Researcher: The target is an MSP domain-containing protein from Angiostrongylus, possibly just one domain of it, and the binder is a nanobody.

Target sequence: MKVEPGIVNFSTAGGKLNVVLRNEVGARVAFKVKCSNNHEYGILPIYGFIKVSETASLEITRLPGKPKEDKMVILWEEAKASSTEAKDAFTNPTNVQSITVPLIQSSS

Starting nanobody: QVQLVESGGGLVQAGGSLRLSCAASESIFSNYDMGWFRQAPGPEREFVATIRRSDGSTYYRNSVKGRFTISRDNAKNTVYLQMNNMKPEDTAVYYCAADLDGELDDYNFVDYWGQGTQVTVSS

The two are predicted to dock like this:
Amino acid sequence: MKVEPGIVNFSTAGGKLNVVLRNEVGARVAFKVKCSNNHEYGILPIYGFIKVSETASLEITRLPGKPKEDKMVILWEEAKASSTEAKDAFTNPTNVQSITVPLIQSSS
Amino acid sequence: QVQLVESGGGLVQAGGSLRLSCAASESIFSNYDMGWFRQAPGPEREFVATIRRSDGSTYYRNSVKGRFTISRDNAKNTVYLQMNNMKPEDTAVYYCAADLDGELDDYNFVDYWGQGTQVTVSS
């Protein structure tokens, strides 16, 4: 699993930016997203599947605000072929992996 | 399916002691940092203590330092909270928590919660 960009940088004016998840694992994956600051950040989707060799896009919205260092953590696991709900991969985890993406604000 | 099961809650007199247990599934115990939160009447669960899976290092809320001790029993997949010199303000529902690569002192990162166990400290 790869994430691009590896750091998300917002201005103090906030806005919307995308992060791309790339499935380089040899199987379908399920993912879950969690964030240190749910008051100022919205992330969509927070659950999903990514087919072999495909990508998913996370839309990250930040409200205008003062600079603060935050992060999002993307949990992922190989999905069972029969799974139809990504959330279910995280109810009974077997081998969950994680990627941490800093959410920062730069002064322009 | 139940991943974390707390036990050991109850009524204790001020100055007394109580030990909470959290039995975890093997997959959670082996792969997640574990800790305790508590909720008195009010809006939020507050952090109490955490223990890291990697090196067993511990962190405590300031108001419980020196009175509470978190520990692990790897043979039983169980985390304990030893609570000494208890005060009425420790009265709350205590929740076992598990977190992967977040910050266990931040409820936003908790991946799994127990059902909670009531602790009441009488004056």
């Amino acid at each position: 699993m790869k994430v691009e960009p590896g750091i998300v940088n917002f201005s103090t004016a906030g806005g919307k930016l995308n992060v791309v998840l790339r499935n380089e694992v040899g199987a379908r994956v399920a993912f879950k997203v969690k964030c240190s600051n749910n008051h100022e950040y919205g992330i969509l989707p927070i659950y999903g599947f990514i087919k072999v060799s495909e990508t998913a896009s996370l839309e990250i919205t930040r409200l205008p605000g003062k600079p603060k260092e935050d992060k999002m953590v993307i949990l992922w696991e190989e999905a069972k072929a029969s799974s139809t709900e990504a959330k279910d991969a995280f109810t009974n985890p077997t081998n969950v992996q994680s990627i941490t993406v800093p959410l920062i604000q730069s002064s322009s | 399916q139940v991943q974390l099961v707390e036990s050991g809650g109850g009524l204790v007199q001020a100055g007394g002691s109580l030990r909470l247990s959290c039995a975890a599934s093997e997959s959670i115990f082996s792969n997640y940092d574990m800790g305790w939160f508590r909720q008195a009447p009010g809006p939020e669960r507050e952090f109490v203590a955490t223990i890291r899976r990697s090196d067993g290092s511990t962190y405590y809320r300031n108001s419980v330092k020196g009175r509470f001790t978190i520990s692990r029993d790897n043979a039983k997949n169980t985390v304990y909270l030893q609570m000494n010199n208890m005060k009425p303000e420790d009265t709350a529902v205590y929740y076992c928590a598990a977190d992967l690569d977040g910050e266990l002192d931040d409820y936003n990162f908790v991946d799994y919660w127990g059902q909670g166990t009531q602790v009441t400290v009488s004056s």

Where is the site?

Modeller: It spans target strands carrying Lys32, Lys34, Lys71, Val73, Leu75 and Ser98, a loop around Ser36, and a helix and loop from Phe90 to Val96. Nanobody numbering is sequential along the chain. Every structure and effect here is computed, with no assay behind it.

Researcher: What happens when the binder takes Y32G in CDR1 and Y112G in CDR3 together?

Modeller: Tyr32 grazes the target's Pro93 and Val96, while Tyr112 hydrogen-bonds to the target's Phe90 backbone. The predicted effect is strongly negative, so the start remains the baseline. No reliable pose emerges. Losing the rings may remove support for the loops, but neither swap can be singled out.

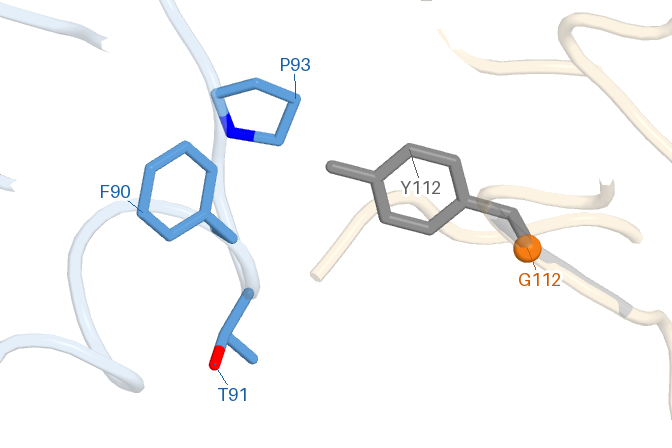
Y112G is overlaid on the baseline pose near target Phe90, Thr91 and Pro93, with the old side chain gray, the new orange and target residues blue. Here and below, any dashes link polar atoms that lie close in one sampled model; the discussion ignores those that don't recur across predictions.

Researcher: And D99F, in CDR3?

Modeller: Asp99 forms a salt bridge with the target's Lys34. The swap has a large positive predicted effect and becomes the baseline. Phe99 hardly reaches Lys34, but binder Val2 now meets target Thr91, and binder Asn31 engages target Pro93 and Thr94. The ring may help indirectly, by settling the neighboring loops.

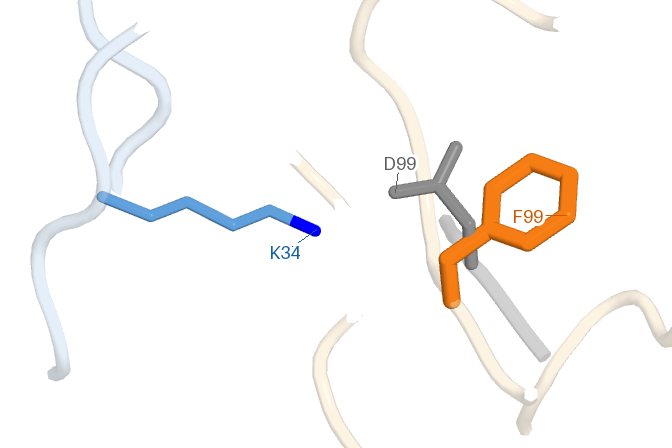
D99F is shown with target Lys34.

Researcher: What about L100G, next door?

Modeller: Leu100 bonds through its backbone to the target's Lys34 and rests against Leu75, Val96 and Ser98. Here the prediction is sharply negative, with no dependable pose. Glycine presumably leaves that largely hydrophobic patch uncovered.

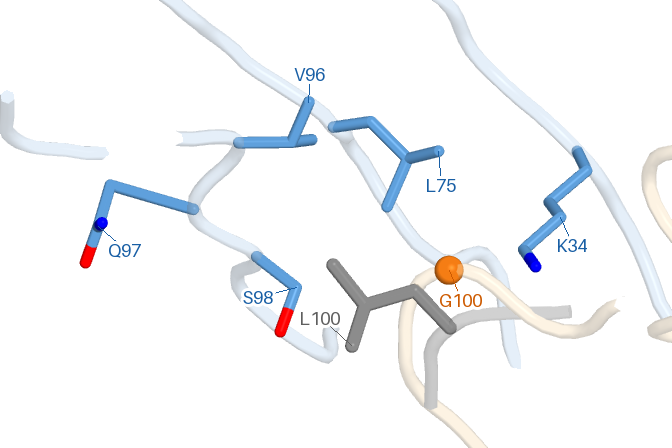
L100G is overlaid on the baseline pose near target Lys34, Leu75, Val96 and Ser98.

Researcher: How does E103A fare in the same loop?

Modeller: Glu103 lies against the target's Lys71 in a salt bridge. The predicted effect is negative. Alanine scarcely reaches the lysine, and binder Asp101 loses its bond to target Thr100. The acid probably helps position this part of CDR3.

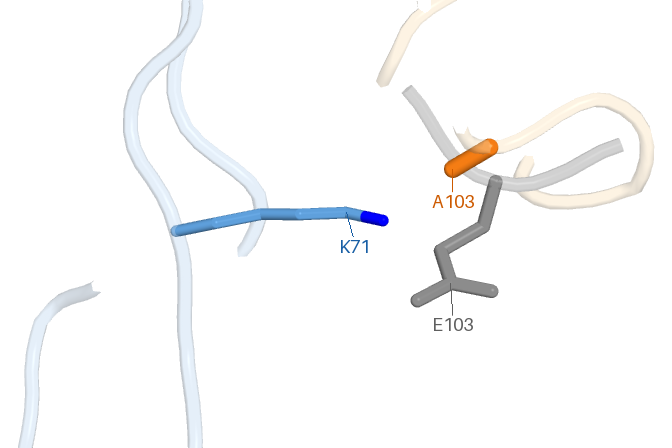
E103A is shown with target Lys71.

Researcher: Suppose the swap is Y112S.

Modeller: Tyr112 bonds to the target's Phe90 backbone and leans on Thr91. This variant's predicted effect is heavily negative. Serine makes no lasting contact, and CDR1's contacts around target Pro93 rearrange. Its hydroxyl is probably on too short a side chain to replace tyrosine's.

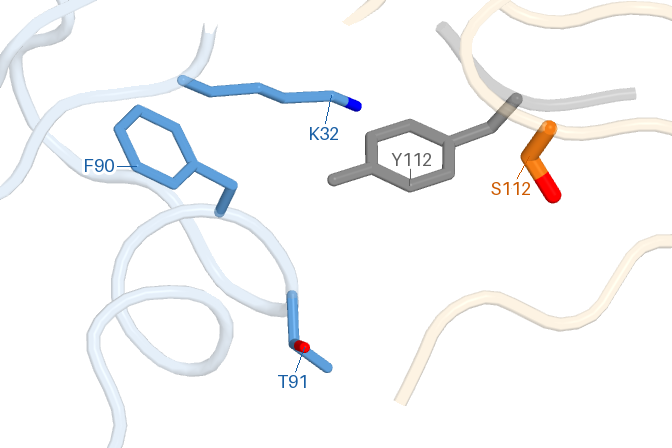
Y112S is shown with target Lys32, Phe90 and Thr91.

Researcher: What does D101Y do in CDR3?

Modeller: Asp101 touches the target's Val73 and hydrogen-bonds to its Ser98 and Thr100. The prediction comes out negative. Tyrosine reaches target Leu75 and bonds to Lys34 through its backbone, but the old bonds go, as do contacts from binder Val2, Ser27 and Ile28. Its bulk may disturb the fit.

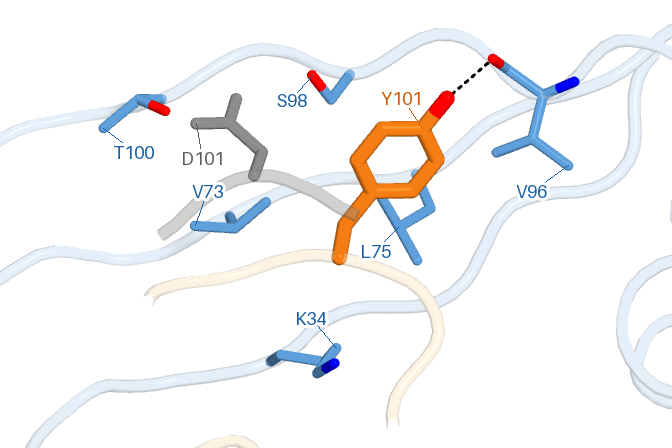
D101Y is shown with target Lys34, Val73, Leu75, Ser98 and Thr100.

Researcher: And Y32K, in CDR1?

Modeller: In this baseline, the binder's Tyr32 hydrogen-bonds to the target's Phe90 backbone. A large negative effect is predicted, and no pose can be trusted. Lysine lacks the ring, and its charge may be unwelcome on a lysine-rich site.

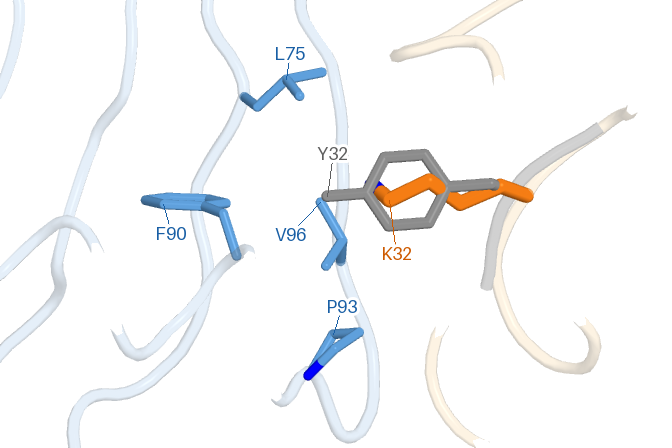
Y32K is overlaid on the baseline pose near target Leu75, Phe90, Pro93 and Val96.

Researcher: What comes of D106N, in CDR3?

Modeller: Asp106 only brushes the target's Ser36. The predicted effect is positive, making this the baseline. Asn106 bonds to the Ser36 backbone, binder Gly102 to target Lys71, and binder Asn108 to target Asn38, though Glu103's salt bridge lapses. An amide can donate a hydrogen bond where a carboxylate cannot, which plausibly suits this loop.

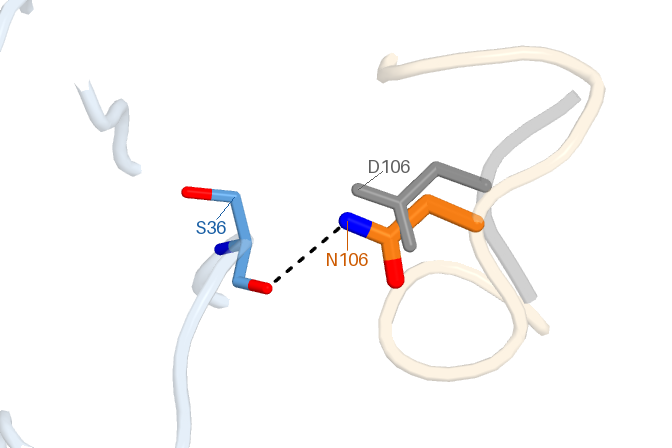
D106N is shown with target Ser36.

Researcher: How about F109L, further along CDR3?

Modeller: Phe109 bonds through its backbone to the target's Lys34 and covers Lys34, Cys35, Ser36, Lys71 and Val73. The swap is negative in the prediction. Leucine keeps the bond but misses Lys71 and Val73, and some binder contacts at target Thr91 and Pro93 disappear. In this loop, the smaller side chain seems to underfill the space.

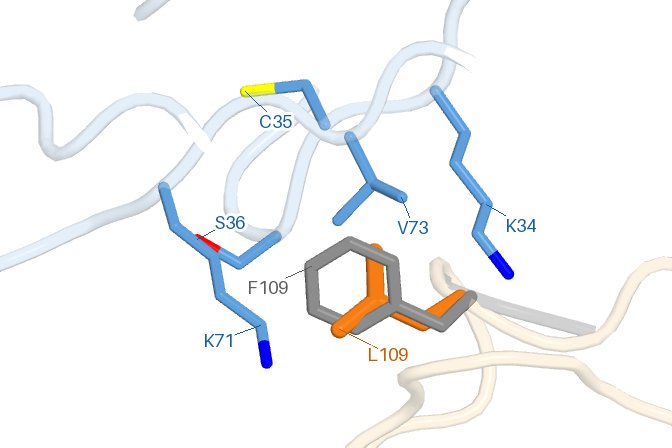
F109L is shown with target Lys34, Cys35, Ser36, Lys71 and Val73.

Researcher: What if the swap is D101T?

Modeller: Asp101 still contacts the target's Val73, Ser98 and Thr100. The predicted effect is strongly negative. Threonine merely skims the strands, and CDR1's contacts reshuffle. It gives up aspartate's hydrogen bonds, and its branching may constrain the loop.

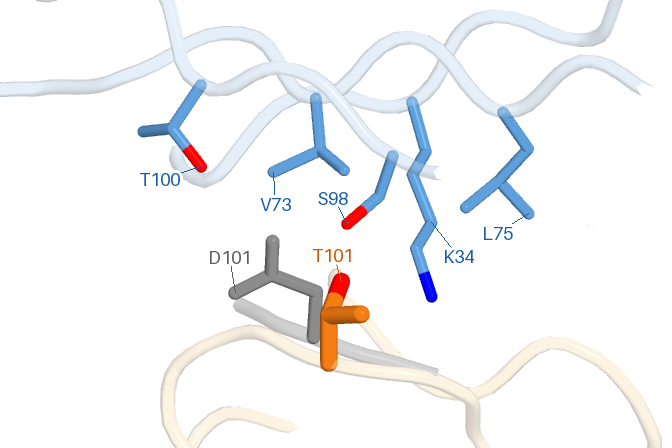
D101T is shown with target Lys34, Val73, Leu75, Ser98 and Thr100.

Researcher: And D111N, toward the end of CDR3?

Modeller: Asp111 forms salt bridges with the target's Lys32 and Lys34. Swapping it has a severely negative predicted effect, leaving no credible pose. Asparagine is nearly the same shape, so the missing charge is the likely cause.

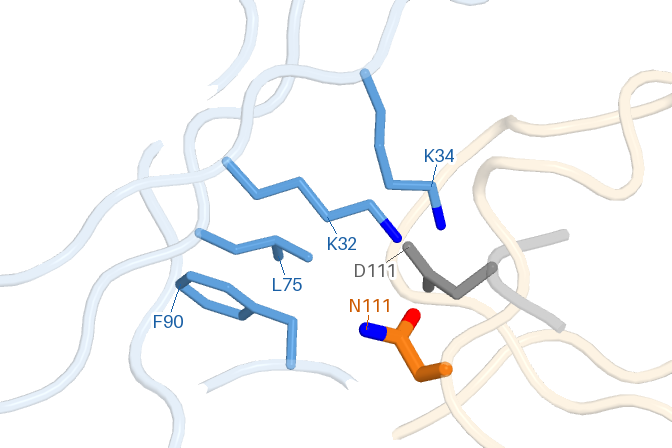
D111N is shown with target Lys32, Lys34, Leu75 and Phe90.

Researcher: What about L100V with N106L?

Modeller: Leu100 contacts the target's Lys34, Leu75 and Val96, and Asn106 bonds to its Ser36 backbone. Together the swaps give a large negative predicted effect. Valine keeps Lys34 and Leu75 but loses Val96, while Leu106 finds no stable contact. The bonds from binder Gly102 and Asn108 also go. Shorter reach, the lost amide or both could be responsible.

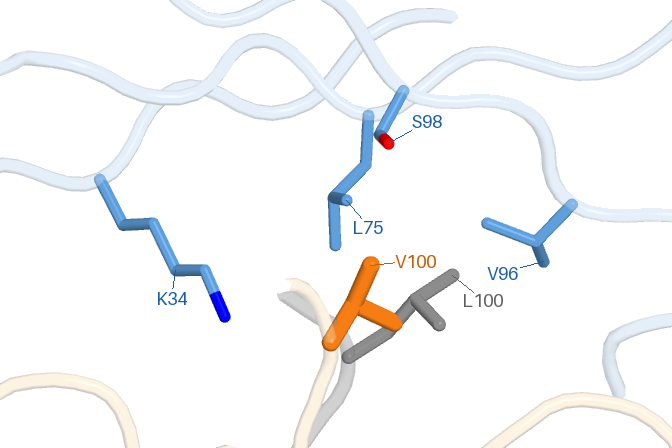
L100V is shown with target Lys34, Leu75, Val96 and Ser98.

Researcher: And L100P with F109L?

Modeller: Leu100 and Phe109 both bond through their backbones to the target's Lys34, with Leu100 on Leu75 and Val96, and Phe109 spread from Ser36 to Val73. The prediction is deeply negative, without a convincing pose. F109L alone costs less, so proline probably adds harm: it has no backbone NH and restricts the loop.

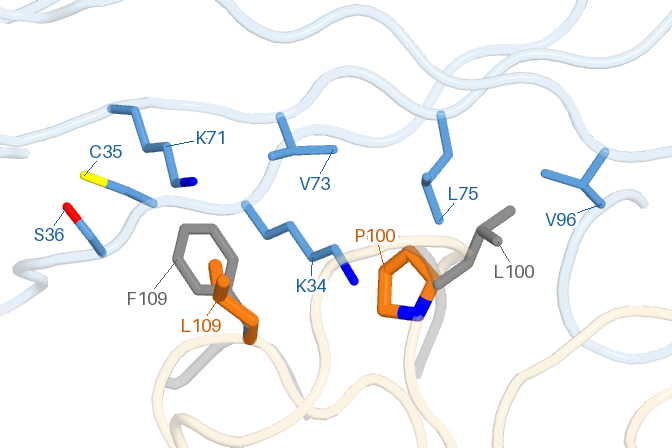
L100P and F109L are overlaid on the baseline pose near target Lys34, Ser36, Val73, Leu75 and Val96.

Researcher: How does D101G with F109L turn out?

Modeller: Asp101 bonds to the target's Ser98 and Thr100, and Phe109 covers Lys34 through Ser36, Lys71 and Val73. The predicted effect is positive, and both swaps enter the baseline. Gly101 has little contact, and Leu109 holds Lys34 through Ser36. Binder Glu103 regains its salt bridge and Asn31 bonds to the target's Asn95 backbone, although Gly102's bond to Lys71 and Asn108's to Asn38 go. Since F109L alone is negative, glycine makes the difference alongside leucine, perhaps by letting the loop relax. D101G alone is untested.

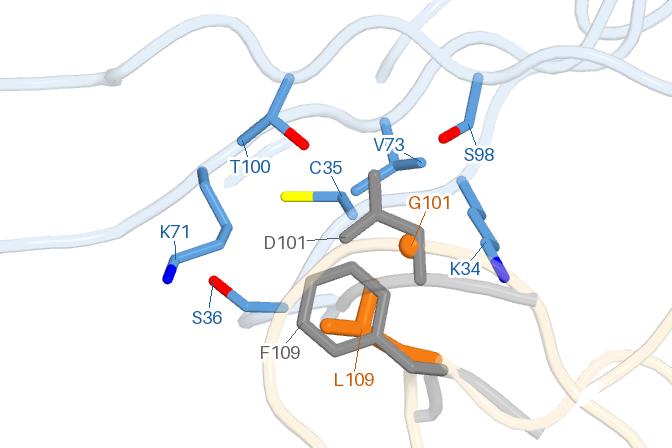
D101G and F109L are shown with target Lys34, Ser36, Lys71, Val73, Ser98 and Thr100.

Researcher: What does L100Y do from there?

Modeller: Leu100 has its backbone bond to the target's Lys34 and sits on Leu75, Val96 and Ser98. The effect is predicted to be negative. Tyrosine keeps all of that and adds target Gln97, so the contacts don't explain the result.

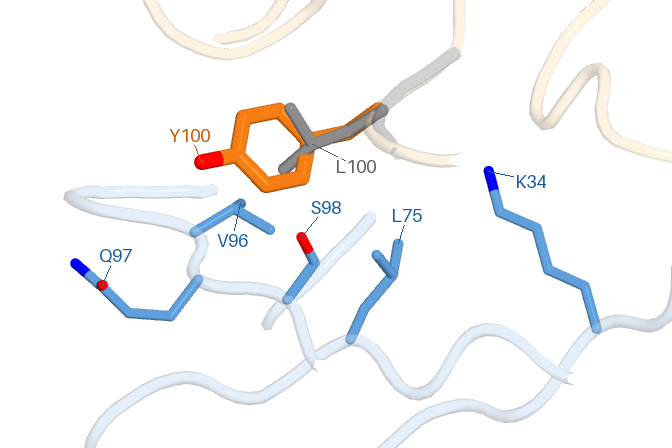
L100Y is shown with target Lys34, Leu75, Val96, Gln97 and Ser98.

Researcher: And N31W, in CDR1?

Modeller: Asn31 nestles against the target's Pro93 and Val96, bonding to the backbone from Thr94 to Val96. A strongly negative effect is predicted. Tryptophan touches Pro93 and Thr94 without those bonds, the pose moves, and binder Val2, Ser27 and Ile28 lose contacts. This exposed backbone apparently suits a compact amide.

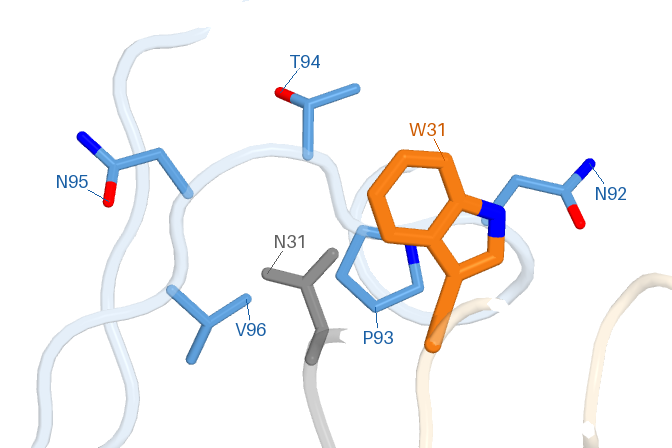
N31W is shown with the target loop from Asn92 to Val96.

Researcher: What about its neighbor, with Y32L?

Modeller: The binder's Tyr32 bonds to the target's Phe90 backbone. The predicted effect is negative. Leucine makes no persistent contact, binder Ser27 and Asn31 leave target Pro93, and the nanobody's N-terminus forms new contacts around target Thr91. Hydrophobic bulk alone seems unable to replace the ring and hydroxyl.

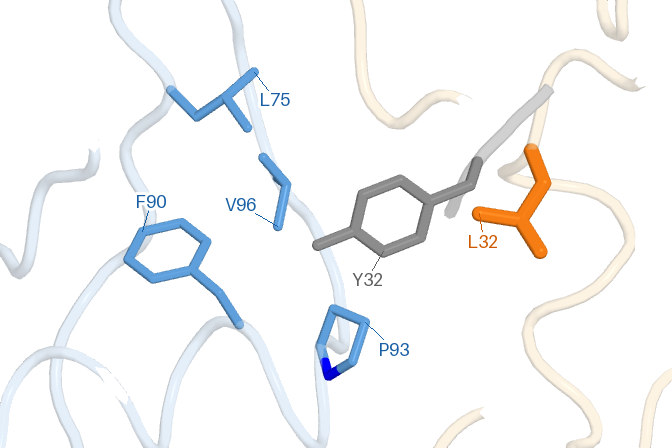
Y32L is shown with target Leu75, Phe90, Pro93 and Val96.

Researcher: Suppose L109I comes with D111T.

Modeller: Leu109 lies along the target's Lys34 through Ser36, and Asp111 pairs with its Lys32 and Lys34. This pair's predicted effect is heavily negative, and the pose is unresolved. Lost charge would fit the D111N result, though isoleucine's branching may contribute.

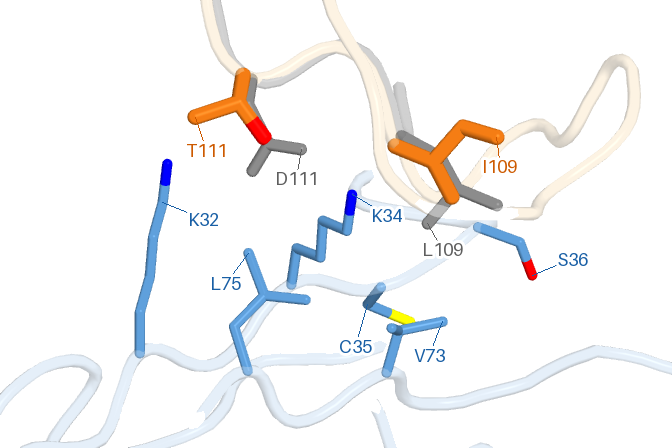
L109I and D111T are overlaid on the baseline pose near target Lys32, Lys34, Cys35 and Ser36.

Researcher: And L109Q?

Modeller: Leu109 rests on the target's Lys34, Cys35 and Ser36, with a backbone bond to Lys34. The prediction shows a large negative effect. Glutamine keeps the bond but loses the packing, and binder Val2 leaves target Thr91. The position probably needs a nonpolar side chain.

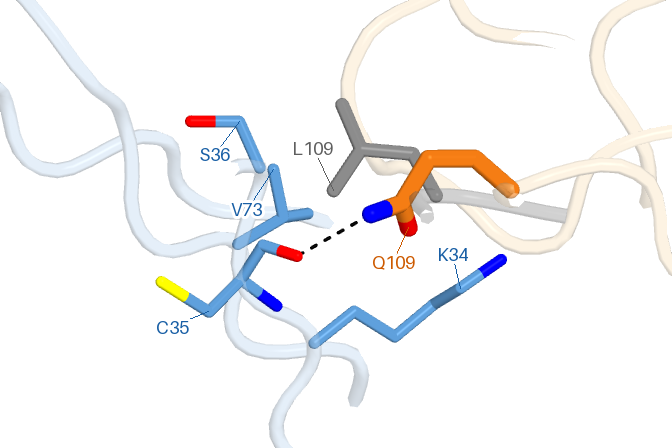
L109Q is shown with target Lys34, Cys35, Ser36 and Val73.

Researcher: Which design is best overall?

Modeller: The one carrying D99F, D101G, D106N and F109L. Its predicted effect relative to the start is strongly positive and its modelled interface is confident, though real binding is unknown.

Final nanobody: QVQLVESGGGLVQAGGSLRLSCAASESIFSNYDMGWFRQAPGPEREFVATIRRSDGSTYYRNSVKGRFTISRDNAKNTVYLQMNNMKPEDTAVYYCAAFLGGELDNYNLVDYWGQGTQVTVSS

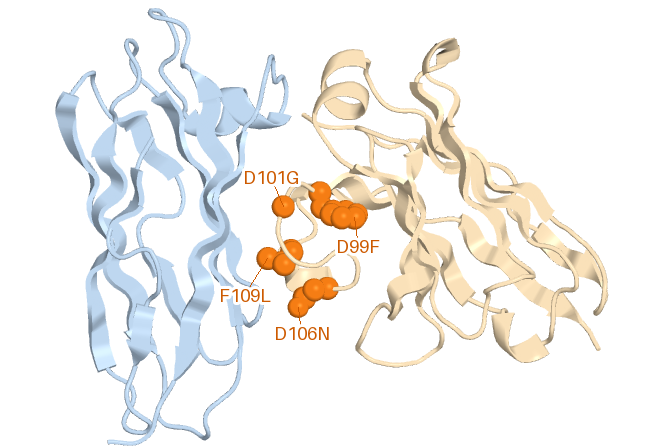
The final complex shows the target in pale blue, the binder in pale orange and side chains differing from the start as orange spheres.

Researcher: So what does this target want from a binder?

Modeller: The predictions favor a CDR3 built around the target's Lys34, with backbone bonds from binder positions 100 and 109, and Asp111 pairing with both Lys32 and Lys34. They favor leucine at 100 over the target's Leu75 and Val96, a nonpolar residue at 109, and Glu103 facing its Lys71. Small amides at binder 31 and 106 suit the target's loop backbones, and tyrosines at binder 32 and 112 reach its Phe90 backbone. Phenylalanine at 99, and glycine at 101 paired with Leu109, appear to help indirectly.

They disfavor neutralizing Asp111, replacing either tyrosine, shrinking or enlarging Leu100, putting tryptophan at 31 or glutamine at 109, and placing a bulky or branched side chain at 101.